A binder for this bacterial winged helix-turn-helix transcriptional regulator had to cover a long, largely hydrophobic surface spread over several helices and bordered by lysine, arginine, glutamate and other polar side chains. None of the binders described here was made or tested; all structures and binding effects were computed.

Target sequence: MSRITRDGIEEKDNSLSYIQFQTLSFLMKQKNSTMKEISEYVHITAPSTTTLVNNLVRMKLISRIDDKDDRRIVRLTITQSGKKELEKGFVAAIKHLKNVFSKLSKKDRDDLTRVLTKLSKLFN

Starting minibinder, 64 residues: NAVEVALEAAEEIEDEDEEEEADKMFRVYQKLNASTPESEPPIATIYFLLLASYALLQKEERRQ

Folding the sequences together gives this model.
């Protein structure tokens, strides 16, 4: 994660980093989030959150809006471009993970099936 | 629950295009998050990605 962030972010046009992806997913559900809410969800510091948010705003994937009750509060919302970029990242991640899973042995996949089935029943 | 949703969604997908399958799973993720209270955070993206990827692979293997 951090190595990819150091290498790729300055240039653009790489796929979303994991933390950018996580942030957009959060904003897809939690519309009009504050900086504090984002930092708590992604488990990073306030300065790191500021950098993350500024990058996403510069990429036009999120936008700043004023809080209706207190204009000193900055709130953030995902844009239409952000939604599209999130979808592209999700699609790419699924394709990648399927390939990774296909390289597991049959025994490991059978074990994973058993565990996932057990988890499914426990959530009922 | 997310496990059942991912497994059932994968079984219902008839498309052979990997991109379309993945896009349908993205829509499932969105619906799942919309169905939970706004006070709760979204389902962890990596967790659902793992479930969705595994569910789609298992479906493909059964149809082989």
């Amino acid at each position: 994660m951090s190595r990819i962030t150091r290498d790729g972010i300055e240039e653009k046009d790489n796929s979303l980093s994991y933390i950018q992806f996580q942030t957009l997913s959060f904003l897809m559900k939690q519309k009009n989030s504050t900086m504090k809410e984002i930092s708590e969800y992604v488990h990073i510091t306030a300065p790191s959150t500021t950098t993350l948010v500024n990058n996403l705003v510069r990429m036009k994937l999120i936008s700043r809006i004023d809080d209706k009750d207190d204009r000193r509060i900055v709130r953030l919302t995902i844009t239409q471009s952000g939604k599209k970029e999130l979808e592209k990242g999700f699609v790419a991640a699924i394709k990648h993970l399927k390939n990774v899973f296909s390289k597991l042995s049959k025994k490991d996949r059978d074990d994973l099936t058993r565990v996932l089935t057990k988890l499914s029943k426990l959530f009922n | 629950n997310a496990v059942e949703v991912a497994l059932e969604a994968a079984e219902e997908i008839e498309d052979e295009d990997e991109e379309e399958e993945a896009d349908k799973m993205f829509r499932v993720y969105q619906k799942l998050n919309a169905s939970t209270p706004e006070s709760e955070p979204p389902i962890a993206t990596i967790y659902f990605l793992l479930l969705a990827s595994y569910a789609l692979l298992q479906k493909e293997e059964r149809r082989q």

In the starting model, the binder's second helix lay along the target from L86 to K98, and its third helix ran from target Y41, past F21 and F90, to F101 and R109. Every mutation below was made in the binder, and each variant was compared with its parent, the best design up to that point.

All told, the F26->H + L50->V variant was predicted to bind far more weakly than the starting design. Binder F26 had rested against target L86, E87 and F90, and binder L50 against target L97 and F101. The variant could not be placed reliably on the target. A more polar ring and a shorter side chain plausibly weakened both hydrophobic patches, though their effects could not be separated.

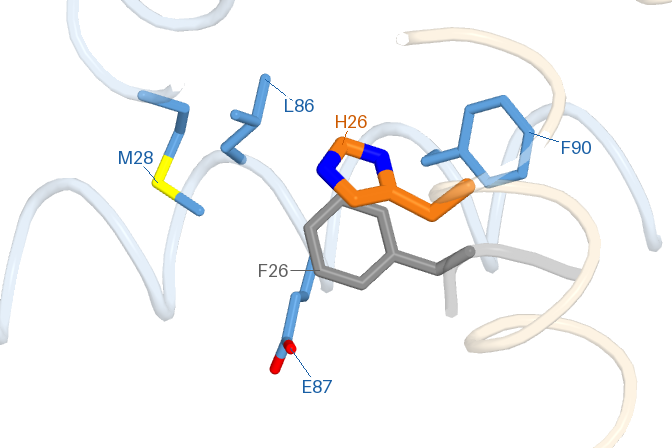
Binder F26->H beside target M28, L86, E87 and F90, with the old side chain gray, the new one orange and target residues blue. Dashes in these pictures mark polar contacts in a single prediction; the description keeps to bonds found in a majority of the models.

With P37->K + L49->W, predicted binding came out far weaker than for the parent. The backbone of binder P37, in a loop, had hydrogen-bonded to target K29, while binder L49 had sat among target F21, F90, A93 and I94. No dependable complex emerged. Tryptophan may have overfilled that pocket, or losing proline may have loosened the loop.

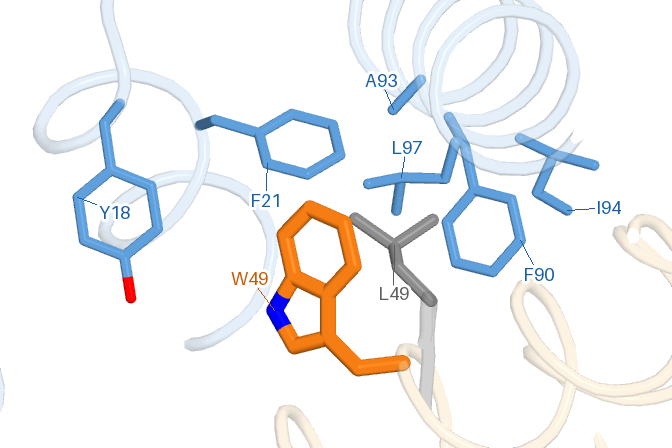
Binder L49->W among target F21, F90, A93 and I94, with the variant laid onto the earlier design's pose.

Following E19->W + Y54->F, the target was expected to be bound about as well as by the parent, which was retained. Binder W19 lay against target V91, which the glutamate had only grazed. Binder F54 stayed against target F101, L112, T113 and L116 but lacked the tyrosine's hydrogen bonds to T113 and the R109 backbone. Those bonds apparently mattered little, unless the tryptophan made up for them.

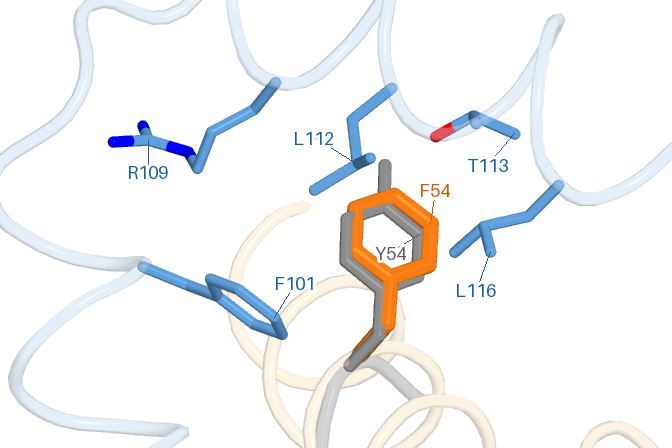
Binder Y54->F beside target F101, R109, L112, T113 and L116.

Overall, the F26->L + E61->P variant bound far more weakly in the prediction, and its position on the target was uncertain. It removed the binder's aromatic ring beside target L86 and F90, along with the salt bridge from binder E61 to target R109. Proline could also have disturbed the end of the third helix, so either mutation might have been responsible.

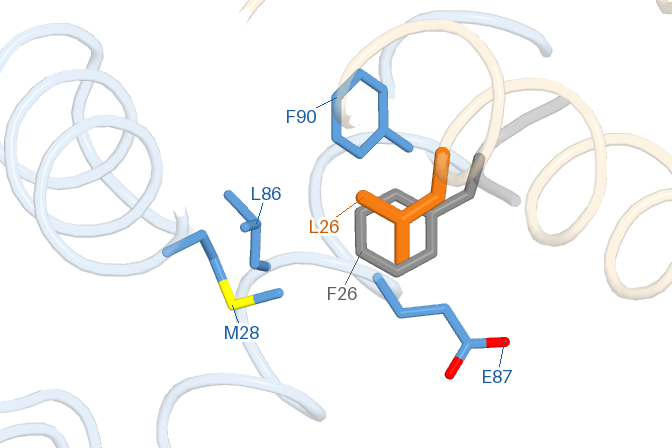
Binder F26->L beside target M28, L86, E87 and F90.

With L51->E + E61->Q, computed binding fell far below the parent's. Binder L51 had touched target L116, and binder E61 had paired with target R109; the new contacts could not be modelled with confidence. A carboxylate beside a hydrophobic surface would likely have been costly to strip of water, and neutral glutamine could not have kept the salt bridge.

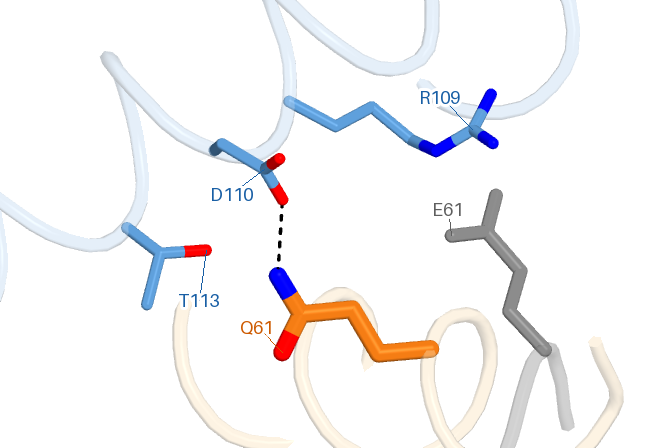
Binder E61->Q beside target R109, D110 and T113.

Following F26->I + L49->I, the target was predicted to be bound far worse than by the parent. Both original residues had contacted target F90, from different binder helices, and the variant found no convincing placement. Both replacements were hydrophobic, which suggested that shape mattered too: isoleucine branches close to the backbone and suits a helix less well than leucine.

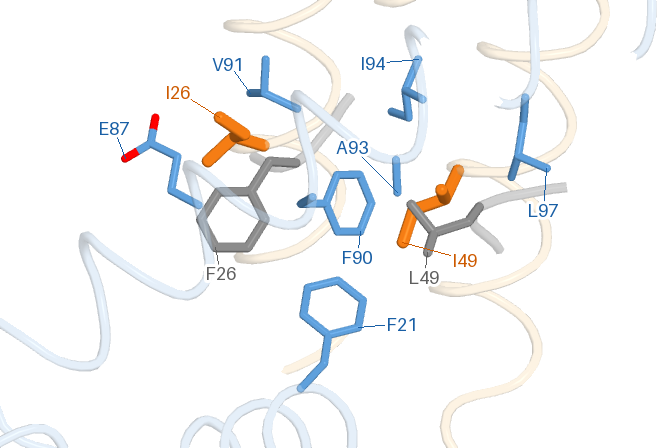
Binder L49->I and F26->I near target F21, E87, F90 and I94, with the variant laid onto the earlier design's pose.

All told, the Y54->L variant was predicted to bind more strongly, and it became the parent. Leucine gave up the tyrosine's hydrogen bonds and settled against target F101, R109 and L112. Binder Y47 now met target L116 and hydrogen-bonded to its backbone, and binder L57 reached target K98, while binder V3 left target S120 and binder S53 lost its bond to the target I94 backbone. The smaller side chain may have let the third helix seat more favorably.

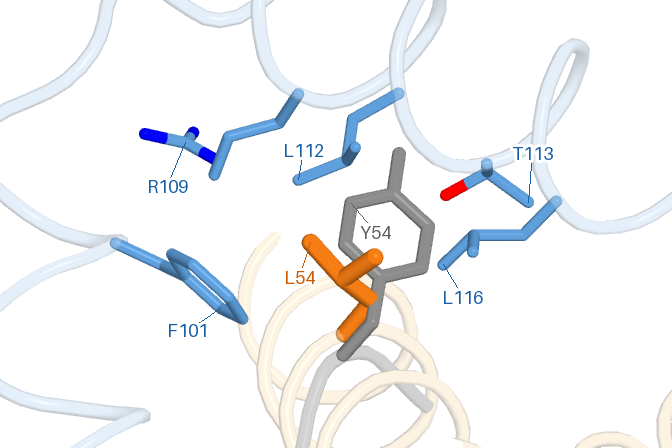
Binder Y54->L beside target F101, R109, L112, T113 and L116.

With D23->R, modelled binding came out about equal to the parent's, and the variant was set aside. Binder D23 had held a negative charge near target E87. Arginine lay against that glutamate without forming a salt bridge, and binder P41 lost contact with target Y41. Relieving the repulsion seemed insufficient on its own.

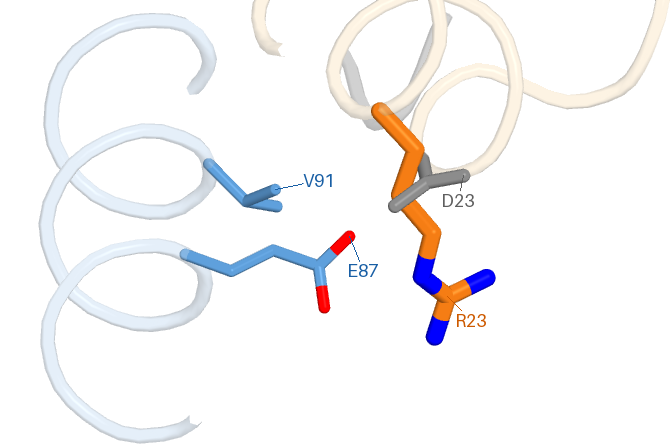
Binder D23->R beside target E87 and V91.

Following E19->S + I46->Y, the target was expected to be bound worse than by the parent. Binder E19 had only brushed target V91, and serine made no stable contact. Binder position 46 touched target Y18 as either isoleucine or tyrosine. These contacts did not explain the decline, although serine's low helix propensity might have contributed.

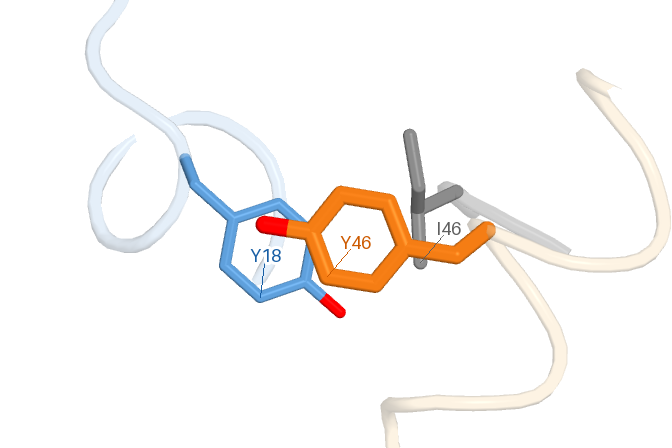
Binder I46->Y beside target Y18.

On balance, the Y29->W variant was predicted to bind much like the parent, which stayed in place. The larger ring kept target F90 and extended to S25 and L86. Elsewhere, gains such as a salt bridge from binder E19 to target K95 came with losses where binder residues 40 to 42 had met target K29, Y41 and F26. The changes may have cancelled out.

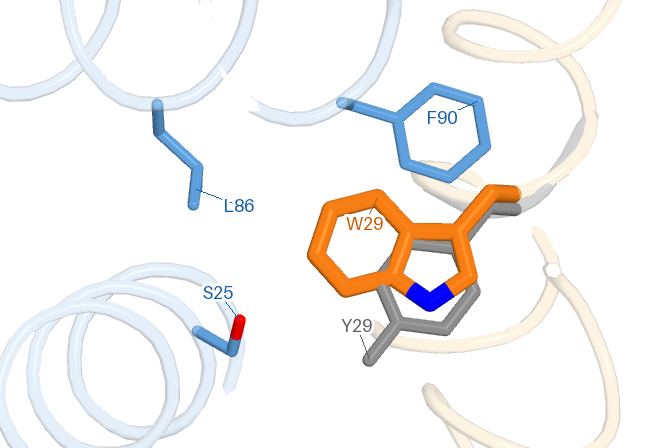
Binder Y29->W beside target S25, L86 and F90.

With D23->R + N33->F, computed binding was about level with the parent's, and the pair was not adopted. Binder R23 again leaned on target E87, while binder F33 covered target S25 and K29, where asparagine had scarcely reached K29. Binder E40 lost its backbone hydrogen bond to that lysine and binder P41 left target Y41, possibly offsetting the added packing.

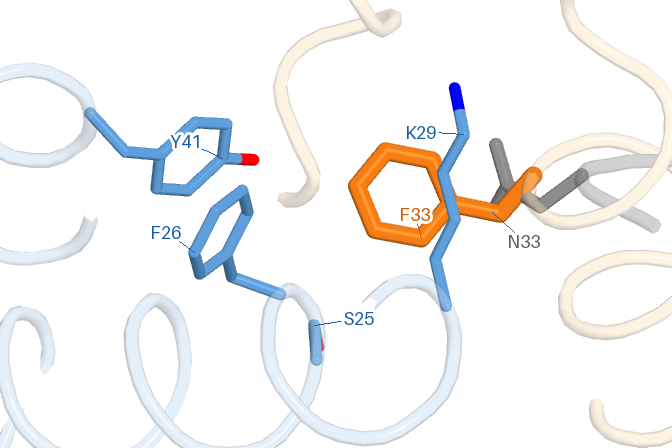
Binder N33->F beside target S25, F26, K29 and Y41.

Following N33->T, the target was predicted to be bound less well than by the parent. Threonine made closer contact with target K29, but binder T36 lost its hydrogen bond to that lysine, and binder P41 and P42 came away from target Y41 and F26. New contacts, including a salt bridge from binder R27 to target E87, apparently did not compensate. A beta-branched residue may have fitted poorly this late in the second helix.

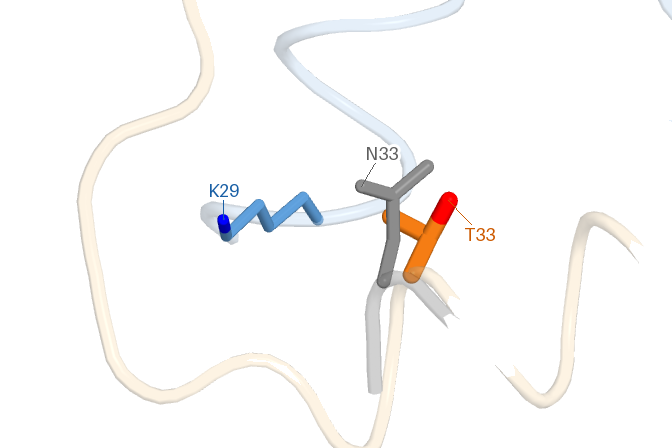
Binder N33->T beside target K29.

All told, the D23->R + P41->Q variant was modelled as binding more strongly, and both mutations passed into the new parent. Binder Q41 hydrogen-bonded to target Y41, which proline had simply rested against, and binder R23 lay on target E87. Binder L51 gained target T113, although the binder loop's hydrogen bonds to target K29 and the salt bridge from binder E21 to target K98 disappeared. Since D23->R alone had changed little, the glutamine probably supplied the gain, by itself or together with the arginine.

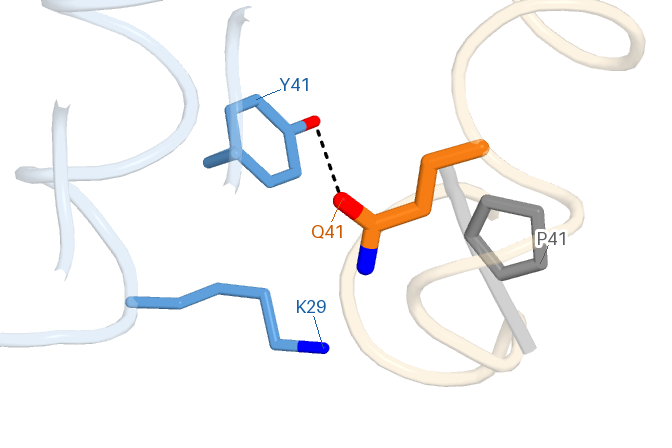
Binder P41->Q beside target K29 and Y41, with the old binder laid onto the new pose.

With R23->M + I46->W, predicted binding came out about the same, leaving the parent unchanged. Methionine touched target E87 as arginine had, hinting that binder position 23 did not need a positive charge. Binder I46 had only skimmed target S2 and T5, whereas tryptophan reached target Y18, but the aromatic contact brought no evident net benefit.

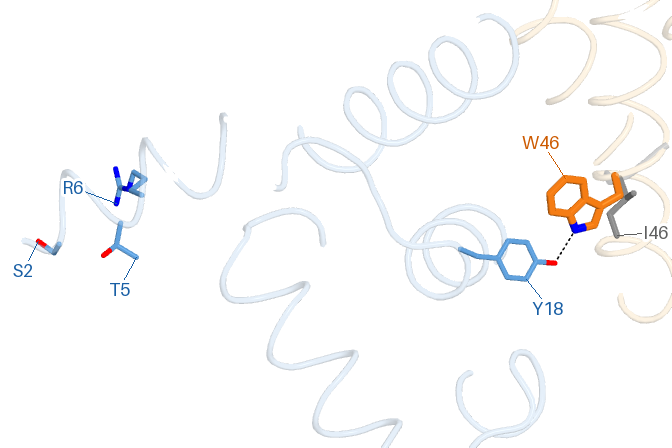
Binder I46->W beside target S2, T5, R6 and Y18.

Following L57->S + E60->Q, the target was expected to be bound about as well as before, so the parent was kept. Binder L57 had spanned target F101, S102 and R109, of which serine retained only F101. Binder Q60 replaced a salt bridge to target K98 with a hydrogen bond and packing. New salt bridges from binder E19 and E21 to target K95 and K98 may have covered the losses.

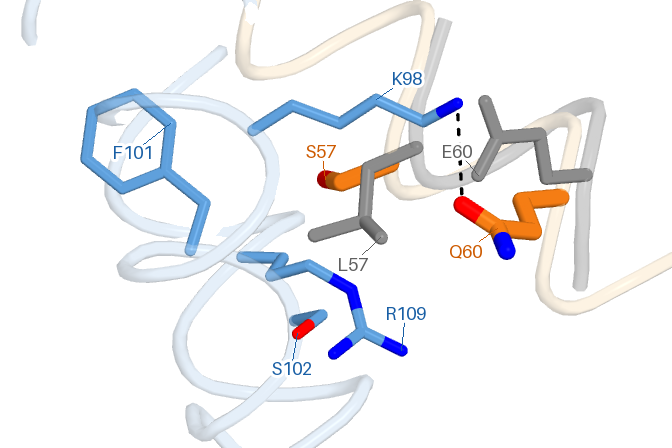
Binder L57->S and E60->Q beside target K98, F101, S102 and R109.

Overall, the F26->Y variant showed little difference in predicted binding and was not carried forward. Tyrosine occupied the same patch of target L86, E87 and F90, and binder E19 gained a salt bridge to target K95. The six-membered ring seemed to preserve the fit, with room for a hydroxyl but no apparent use for it.

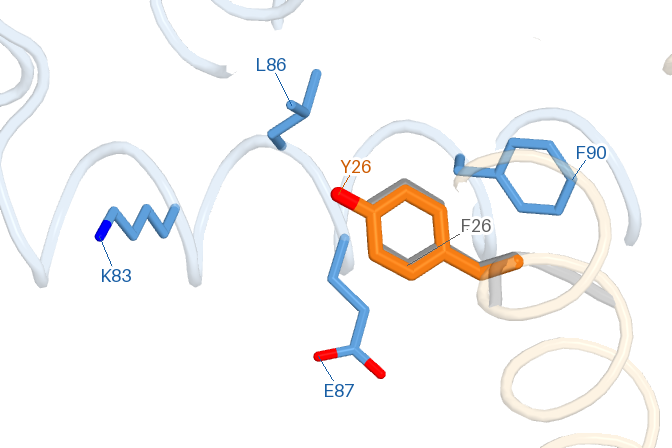
Binder F26->Y beside target K83, L86, E87 and F90.

With Y29->W + N33->F, computed binding came out stronger, and this variant took over as parent. Binder W29 added target F21 and S25 to the existing F90 contact. Binder F33 lay on target S25 and F26, where asparagine had made only glancing contact with target K29, and binder E18 gained packing against target K98. Neither mutation had helped in separate variants of an earlier parent. The rings, a helical turn apart, may have worked together, or may have depended on the Q41 now in the binder.

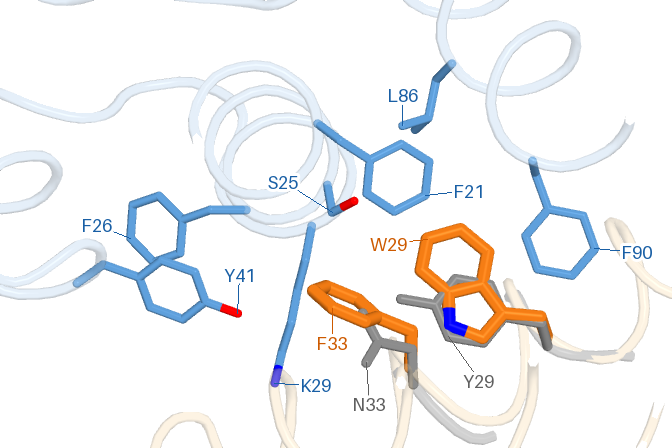
Binder Y29->W and N33->F beside target F21, S25, F26, K29 and F90.

Following F26->R + S53->F, the target was predicted to be bound far worse than by the parent, and no trustworthy arrangement of the complex was found. Arginine put a flexible, charged group where the binder's ring had covered target L86 and F90. Binder S53 had fitted against target L97 and F101, where phenylalanine may have been too bulky. Either change could have disrupted the interface.

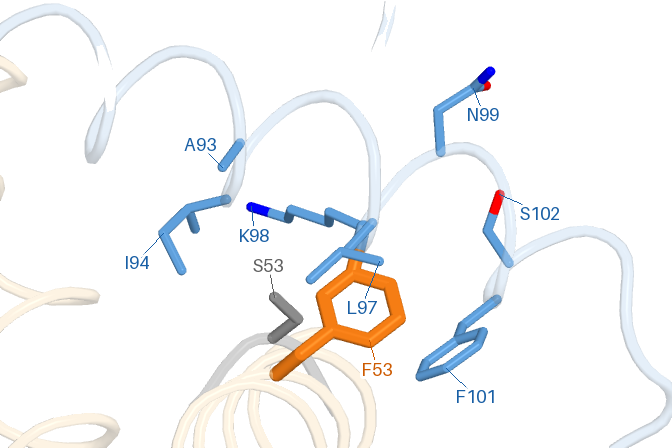
Binder S53->F among target I94, L97, K98 and F101.

All told, the F26->W + S53->T variant was predicted to bind more weakly than the parent. Binder W26 kept target L86, E87 and F90, and binder T53 added target K98 to L97 and F101. Binder R23 exchanged packing on target E87 for a salt bridge, but binder W29 lost target S25 and binder F33 lost target F26. Extra bulk at either mutated position may have nudged the second helix away from that patch.

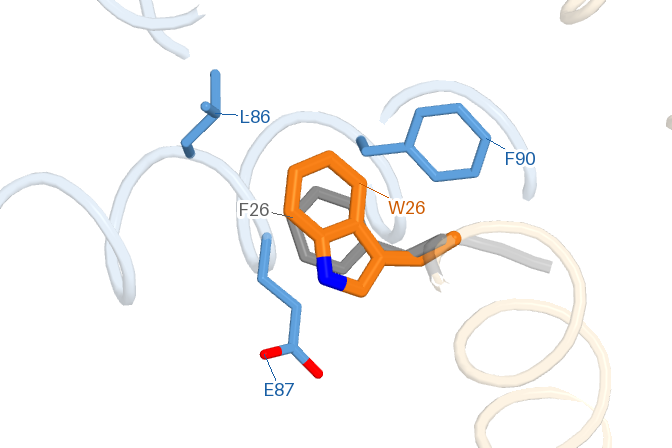
Binder F26->W beside target L86, E87 and F90.

The best design overall carried D23->R + Y29->W + N33->F + P41->Q + Y54->L. It was predicted to bind far more strongly than the starting design, and its interface was modelled with confidence.

Final sequence: NAVEVALEAAEEIEDEDEEEEARKMFRVWQKLFASTPESEQPIATIYFLLLASLALLQKEERRQ

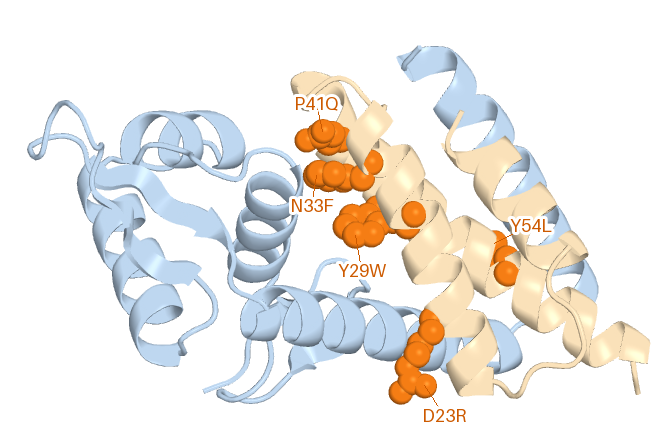
The whole final complex, with the target pale blue, the binder pale orange and the side chains that differ from the start as orange spheres.

The predictions favored a closely fitted hydrophobic center: phenylalanine or tyrosine at binder position 26 and leucine at 49 around target F90, with leucines at binder positions 50, 51 and 54 along target L97, F101, L112 and L116. At position 54, leucine did better than a hydrogen-bonding tyrosine. They also favored binder W29 and F33 together over target F21, S25 and F26, and a binder glutamine at 41 bonded to target Y41, introduced alongside arginine at 23. At the rim, binder glutamates 18, 19, 60 and 61 paired with target K95, K98 and R109, while binder positions 23, 57 and 60 tolerated other chemistry.

The predictions went against threonine at binder position 33 and against E19->S + I46->Y. They also disfavored variants that put an aliphatic residue, histidine, arginine or tryptophan at binder position 26, reshaped L49, shortened L50, charged position 51, enlarged S53 or removed the charge of E61. Those mutations all came in pairs, so the individual cost of each remained an inference.